# Shaping a minibinder for a flavin reductase-like protein

This site on a flavin reductase like domain-containing protein poses a mixed chemical problem. Aromatic rings that need covering lie beside charged side chains and exposed backbone, whose polar groups need new partners when water is displaced.

Target sequence: MKEISWDEALEWGSPYPYVLAVTVDKDGRPNAIGLAWWTFCSWEPKMLAISVGRERYSHECLEACGEFVLCFPSEEQKEGAWLCGTKSGRKIDKFKEGGFKAVPSKKVTPPIIEGSTVAFECKVVNKVETGDHTLFIGEIVAIHGTPERLKHLYSIHYRKLVSIDCRGNYKYNL

Starting binder, 70 residues: GKTLKDLKEELKVLEKALKKTGNKKEAEEAKDMAEFIEENFDPDDNGEFDAFYYYVAGMVERLEEIVKNS

Predicted structure:
Amino acid sequence: MKEISWDEALEWGSPYPYVLAVTVDKDGRPNAIGLAWWTFCSWEPKMLAISVGRERYSHECLEACGEFVLCFPSEEQKEGAWLCGTKSGRKIDKFKEGGFKAVPSKKVTPPIIEGSTVAFECKVVNKVETGDHTLFIGEIVAIHGTPERLKHLYSIHYRKLVSIDCRGNYKYNL
Amino acid sequence: GKTLKDLKEELKVLEKALKKTGNKKEAEEAKDMAEFIEENFDPDDNGEFDAFYYYVAGMVERLEEIVKNS
Repeated sequence: MKEISWDEALEWGSPYPYVLAVTVDKDGRPNAIGLAWWTFCSWEPKMLAISVGRERYSHECLEACGEFVLCFPSEEQKEGAWLCGTKSGRKIDKFKEGGFKAVPSKKVTPPIIEGSTVAFECKVVNKVETGDHTLFIGEIVAIHGTPERLKHLYSIHYRKLVSIDCRGNYKYNL
Repeated sequence: GKTLKDLKEELKVLEKALKKTGNKKEAEEAKDMAEFIEENFDPDDNGEFDAFYYYVAGMVERLEEIVKNS
């Protein structure tokens, strides 16, 4: 083994599960941020955390709204999912431009992106400053899935999205 | 703070410096990343794939250190 840099470690440690955190802006319009820095962090109650840079538009939305829907984009959504990561919601309506259909969430204000493989409705219950990011800890209050769309998108080198079918056959059947 | 436009411009400067110090693979790496940013992002905006910005920032730091130690 040898000592390596930050970017080498992030590249060589690929892939990373790519998710879209859906919020609402000040005008109630849906917005989405592409993330790879997230994790489940509790079973009782069920919680997950997302790490969001303090300069991001979605950080402002999260601070104001206190709720989000974490969507796992399917392969069919690859163009819109990529757009959510490359464009700021300050400049465009990401749902319109990304071709997403917003459907009402059950327990929170931000909508669900229809056709996500999985979606978690979350209420922010804690926030931790983690250097230049805020770790938003959300209690999961509803869980959705699309059984017909089980090819979830993953980030490789933060430059590519690839799909992985959780029920597919792979070279190593461990 | 720095934008992806700032990082792109730093990568262009690094490409030239890496060529001058004989670091051809690293120079090509800097060139490829600058082109990727130009092709995929609004460079006046860091986008909202948060991890990407910090991946690029880490690359710039690594390449700067290589030039400094060459």

The binder meets the site with its second helix, its third helix and the loop between them. All structures and effects here are computed, and none is experimentally confirmed. Each variant is built from the current lead, initially the starting binder, and compared with it. Residues belong to the binder unless assigned to the target.

## K5N + M33L + D42P

K5, in the first helix, makes no lasting contact. M33, in the second, rests against target R159, and loop residue D42 forms a salt bridge with target K91. The predicted effect is to weaken binding greatly, leaving no reliable complex. Proline removes a charge and restricts the backbone, but any of these changes could be responsible.

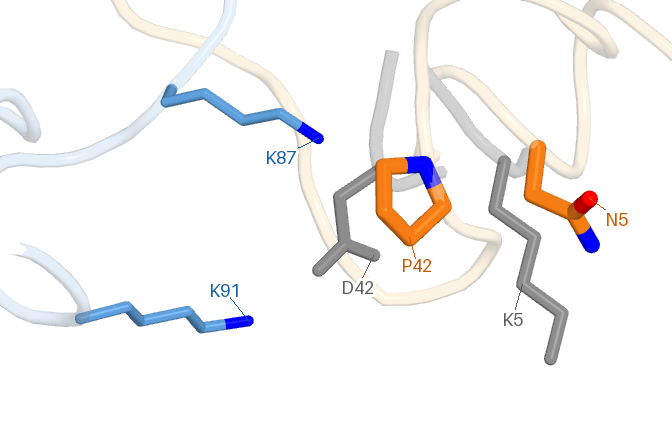
D42P and K5N with target K87 and K91, showing old side chains in gray, new ones in orange and target residues in blue. The close-ups each come from a single predicted structure, whose polar contacts are dashed; only those that persist from model to model count as bonds in the text.

## E48R + F49W

In the loop, E48 hydrogen-bonds to target N31, S58 and nearby backbone, and pairs with target K94. F49 nestles among target Y18, W82, G85 and Y158. Against the lead, these changes sharply lower predicted affinity, and the binder's placement becomes uncertain. Charge reversal beside a lysine and crowding by the larger ring are both plausible causes.

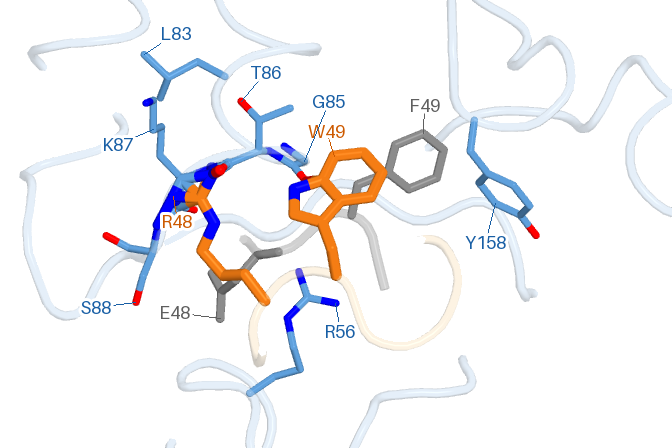
E48R and F49W with target R56, G85, K87 and Y158.

## D42W + Y54H

D42 pairs with target K91. Y54, in the third helix, contacts target W37, D132 and H133 and makes a backbone hydrogen bond with target W6. The variant's computed affinity falls steeply. Without a dependable structure, the lost charge and the altered ring cannot be judged separately.

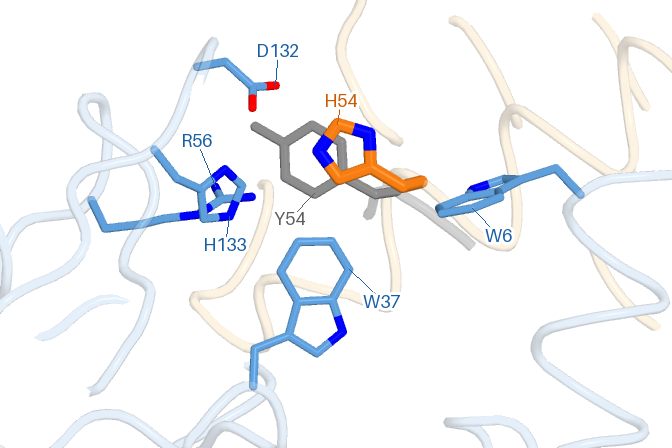
Y54H with target W6, W37, R56, D132 and H133.

## N46L

Loop residue N46 makes a backbone hydrogen bond with target R56. The variant is predicted to be neither a stronger nor a weaker binder. Leucine keeps that bond, suggesting that the asparagine side chain is dispensable.

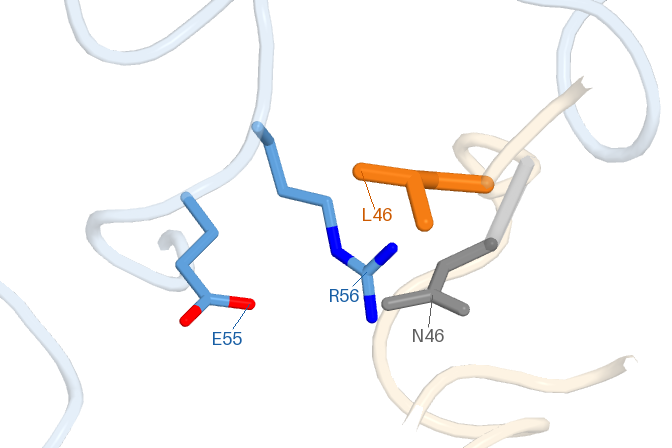
N46L with target E55 and R56.

## D42E + Y53F + Y54W

D42 pairs with target K91, Y53 in the third helix grazes target R56, and Y54 lies against target W37, D132 and H133. This variant is expected to bind more weakly than the lead. E42 pairs with target K87 instead, and F53 remains peripheral. W54 retains only target D132, while E48 and D50 lose hydrogen bonds. Tryptophan may fit poorly, though it is not tested alone.

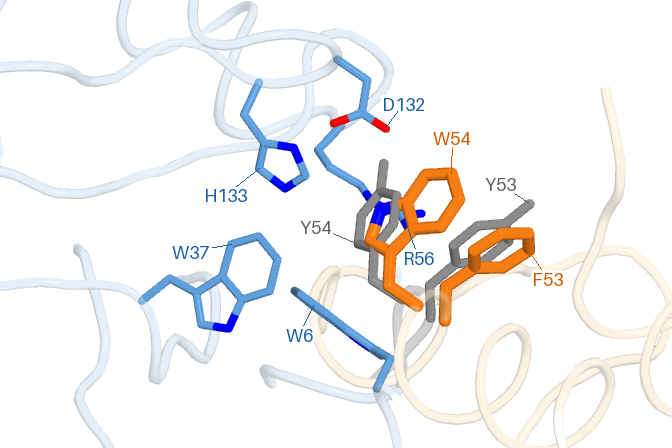
Y54W and Y53F with target W6, W37, R56, D132 and H133.

## D32T + F36L + N46S

In the second helix, D32 brushes target R159 and F36 covers target W82 and R159. N46 bonds to target R56 through backbone. Together, the changes weaken predicted binding. S46 preserves its bond, but T32 drops out of contact and L36 misses target W82. Lost aromatic packing and a lost acid near arginine could both contribute.

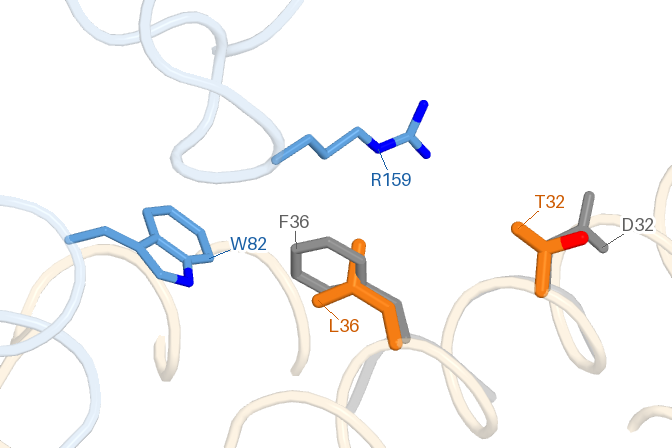
F36L and D32T with target W82 and R159.

## N46R + G47N + F49Q

N46 and G47 make backbone hydrogen bonds with target R56, while F49 occupies the target's aromatic pocket. Relative to the lead, this combination lowers computed affinity. R46 gains a salt bridge to target E55 and N47 touches target E55 and R56, but Q49 loses the aromatic contacts and the backbone bond to target G85. The surface gains probably cannot repay an emptied pocket.

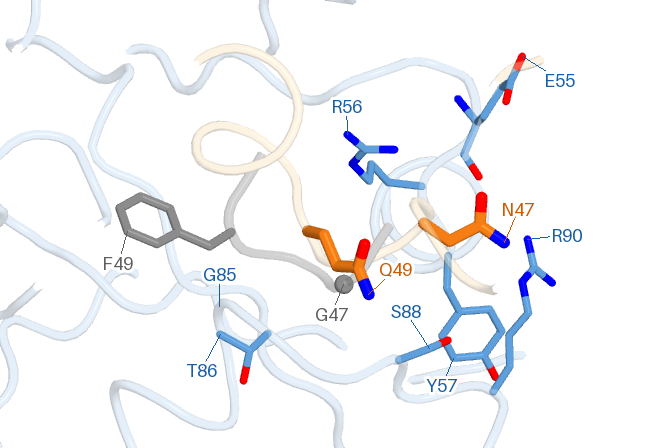
F49Q and G47N with target E55, R56, G85 and T86.

## N40E

N40, in the second helix, only skims target W82 and T86. The variant's predicted affinity is maintained. E40 hydrogen-bonds to target W82, perhaps gaining little because water is a comparable partner. The change is not kept.

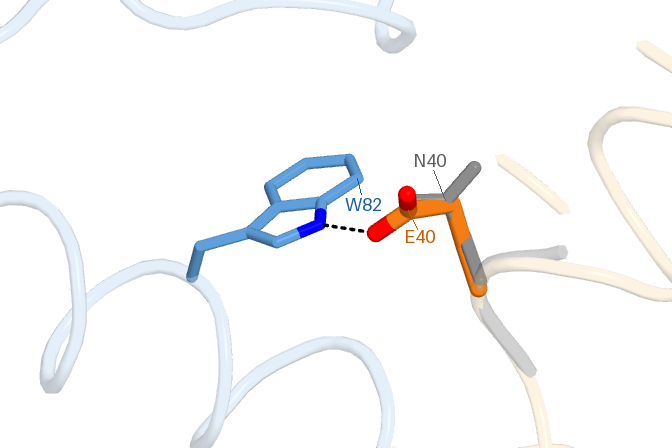
N40E with target W82.

## F41R + A51Y

Loop residue F41 leans on target T86, and A51, in the third helix, fits against target W37 and Y158. The variant is modelled as a much weaker binder, with no trustworthy placement. Tyrosine may overfill the alanine's space, although losing F41 could also matter.

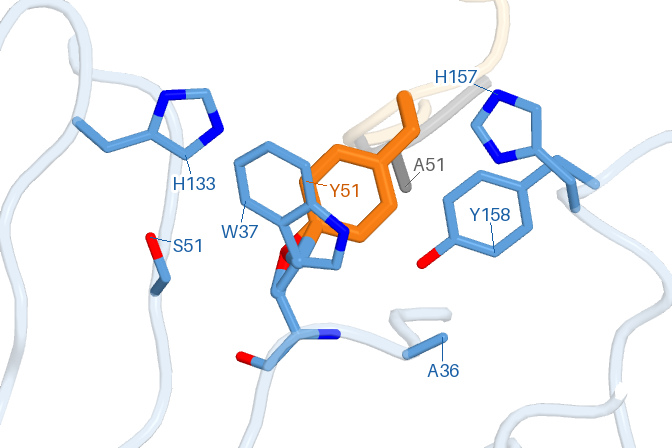
A51Y with target A36, W37, H133 and Y158.

## N46H

N46 contributes its backbone bond with target R56. This variant is expected to bind on par with the lead. H46 hydrogen-bonds to target E55 and touches target R56, while E48 loses bonds to target N31 and the backbone of target S58. Gains and losses may cancel.

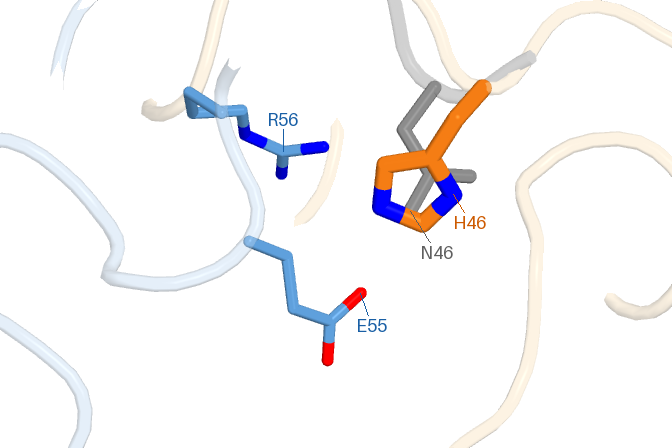
N46H with target E55 and R56.

## F41Y

F41 rests on target T86. Adding a hydroxyl leaves predicted binding essentially as it is. Y41 keeps the contact, so either ring seems adequate, despite some loosening at E48 and Y54. The starting binder remains the lead.

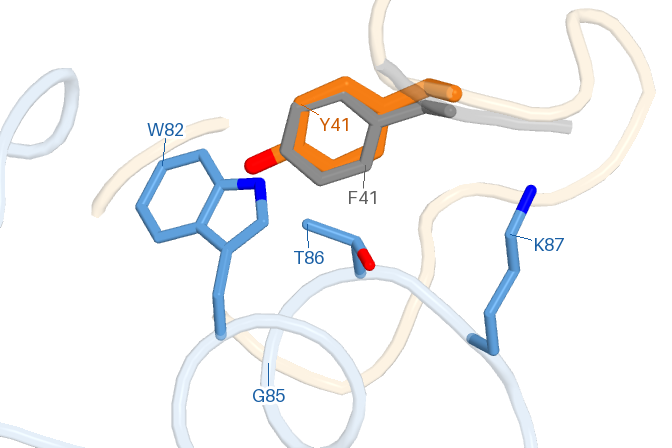
F41Y with target W82, G85, T86 and K87.

## N46D + Y54H

N46 bonds to target R56 through backbone, and Y54 contacts target W6, W37, D132 and H133. These changes raise predicted affinity, and the variant becomes the current lead. H54 hydrogen-bonds to target H133 while keeping target W6 and W37. D46 only grazes target R56, though its charge may suit that arginine, and D42 switches from target K91 to K87. Neither change can take sole credit, but histidine's tolerance here casts suspicion on D42W in the earlier pairing.

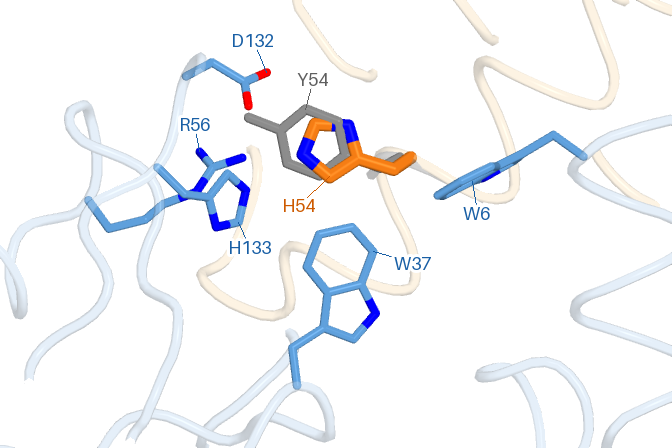
Y54H with target W6, W37, R56, D132 and H133.

## D45G + A51I

Loop residue D45 touches target K87 and hydrogen-bonds to the backbone of target S88. A51 sits against target W37 and Y158. Computed affinity drops drastically, and no convincing complex forms. As with A51Y, crowding is plausible, but glycine also removes the D45 side chain and may loosen the loop.

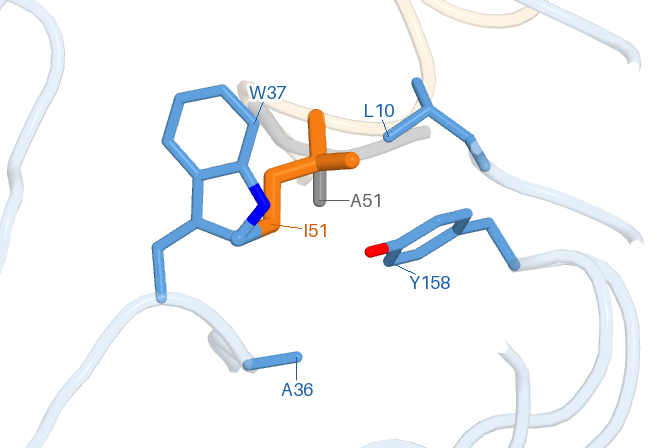
A51I with target L10, A36, W37 and Y158.

## M33Y

M33 lies against target R159. The variant is predicted to be a far weaker binder than the lead. Y33 keeps the packing and adds a hydrogen bond to target R159, while H54 loses its backbone bond to target W6. These modest shifts do not explain so large a decline.

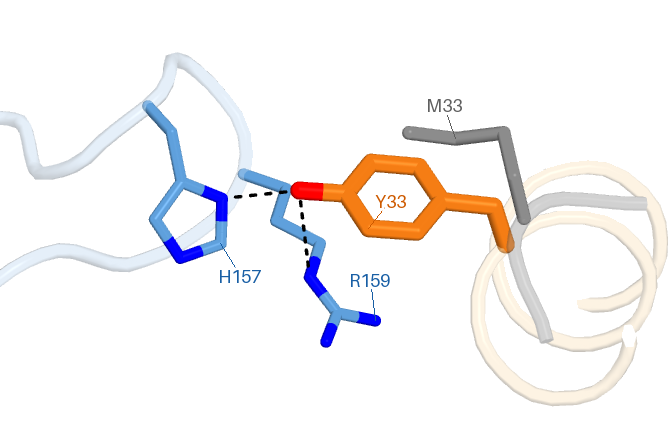
M33Y with target H157 and R159.

## T3S + M33Y + H54Y

T3, near the amino terminus, has no persistent contact. M33 touches target R159, and H54 engages target W6, W37 and H133. This variant is expected to bind more strongly and becomes the current lead. S3 stays off the interface, Y33 rests on target R159, and the restored Y54 keeps the bond to target W6 and adds one to target D132. The effect of M33Y thus appears to depend on context, perhaps on position 54, although T3S cannot be excluded.

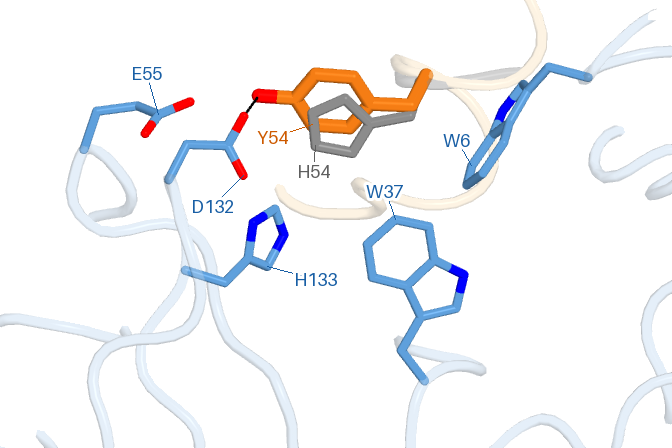
H54Y with target W6, W37, E55, D132 and H133.

## Y33H + D46E + R62Y

Y33 lies on target R159, and D46 now forms a salt bridge with target R56. R62, in the third helix, contacts target S5 and E8 and pairs with target D7. The changes severely weaken predicted binding, leaving the arrangement unresolved. Removing a positive charge from this acidic patch is a plausible cause, though not an isolated one.

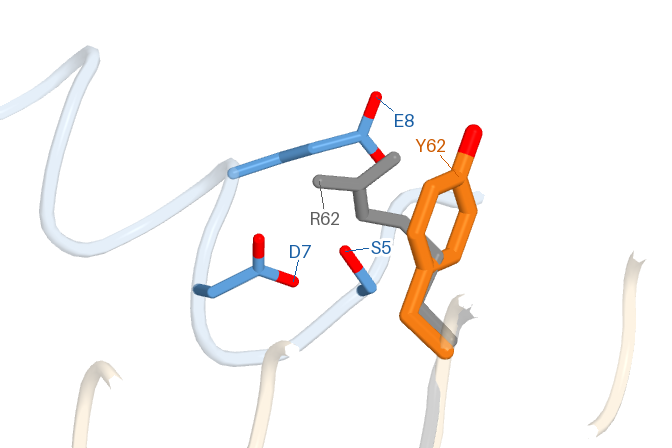
R62Y with target S5, D7 and E8, the variant superimposed on the earlier design's pose.

## Y53L

Y53 makes only glancing contact with target R56. With the lead as baseline, leucine raises predicted affinity, and the change is kept. L53 is equally peripheral, but Y33 gains a hydrogen bond to target H157, and Y55 gains packing on target L10 and H157. Other contacts lapse, including the bond from Y54 to target D132. The benefit is probably indirect, perhaps through a reseated third helix.

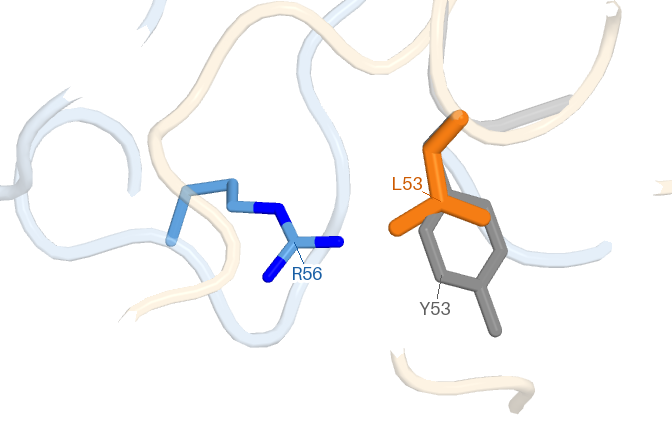
Y53L with target R56.

## What the target favors

The best design carries T3S + M33Y + N46D + Y53L. Its modelled interface is confident, and it is predicted to bind far better than the starting binder.

Final sequence: GKSLKDLKEELKVLEKALKKTGNKKEAEEAKDYAEFIEENFDPDDDGEFDAFLYYVAGMVERLEEIVKNS

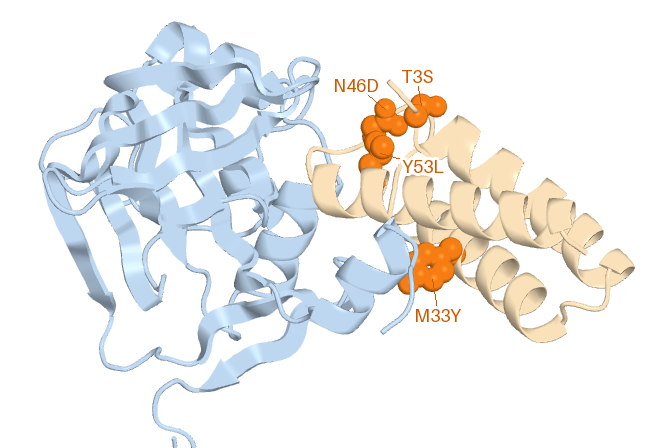
The final complex, with the target pale blue, the binder pale orange and side chains differing from the start as orange spheres.

The predictions favor a core of E48 bonding to target S58 and K94, F49 filling the aromatic pocket, and a small A51 against target W37 and Y158. D50 and Y55, never varied, add bonds to target R56 and H133 and packing on target Y158, respectively. Around this core, the favored pattern places acids at 42, 45 and 46 toward target K87 and R56, and R62 toward target D7. Aromatic rings suit 36 and 41, and leucine suits 53. Position 54 accepts tyrosine or histidine, but Y33 is favored only in designs with Y54 and S3.

The predictions discourage reversing the charge at 48, replacing F49, enlarging 51 or 54, and stripping charge from 42, 45 or 62, although all these warnings come from combined changes. An extra hydrogen bond, as at positions 33 and 40, does not by itself ensure stronger predicted binding.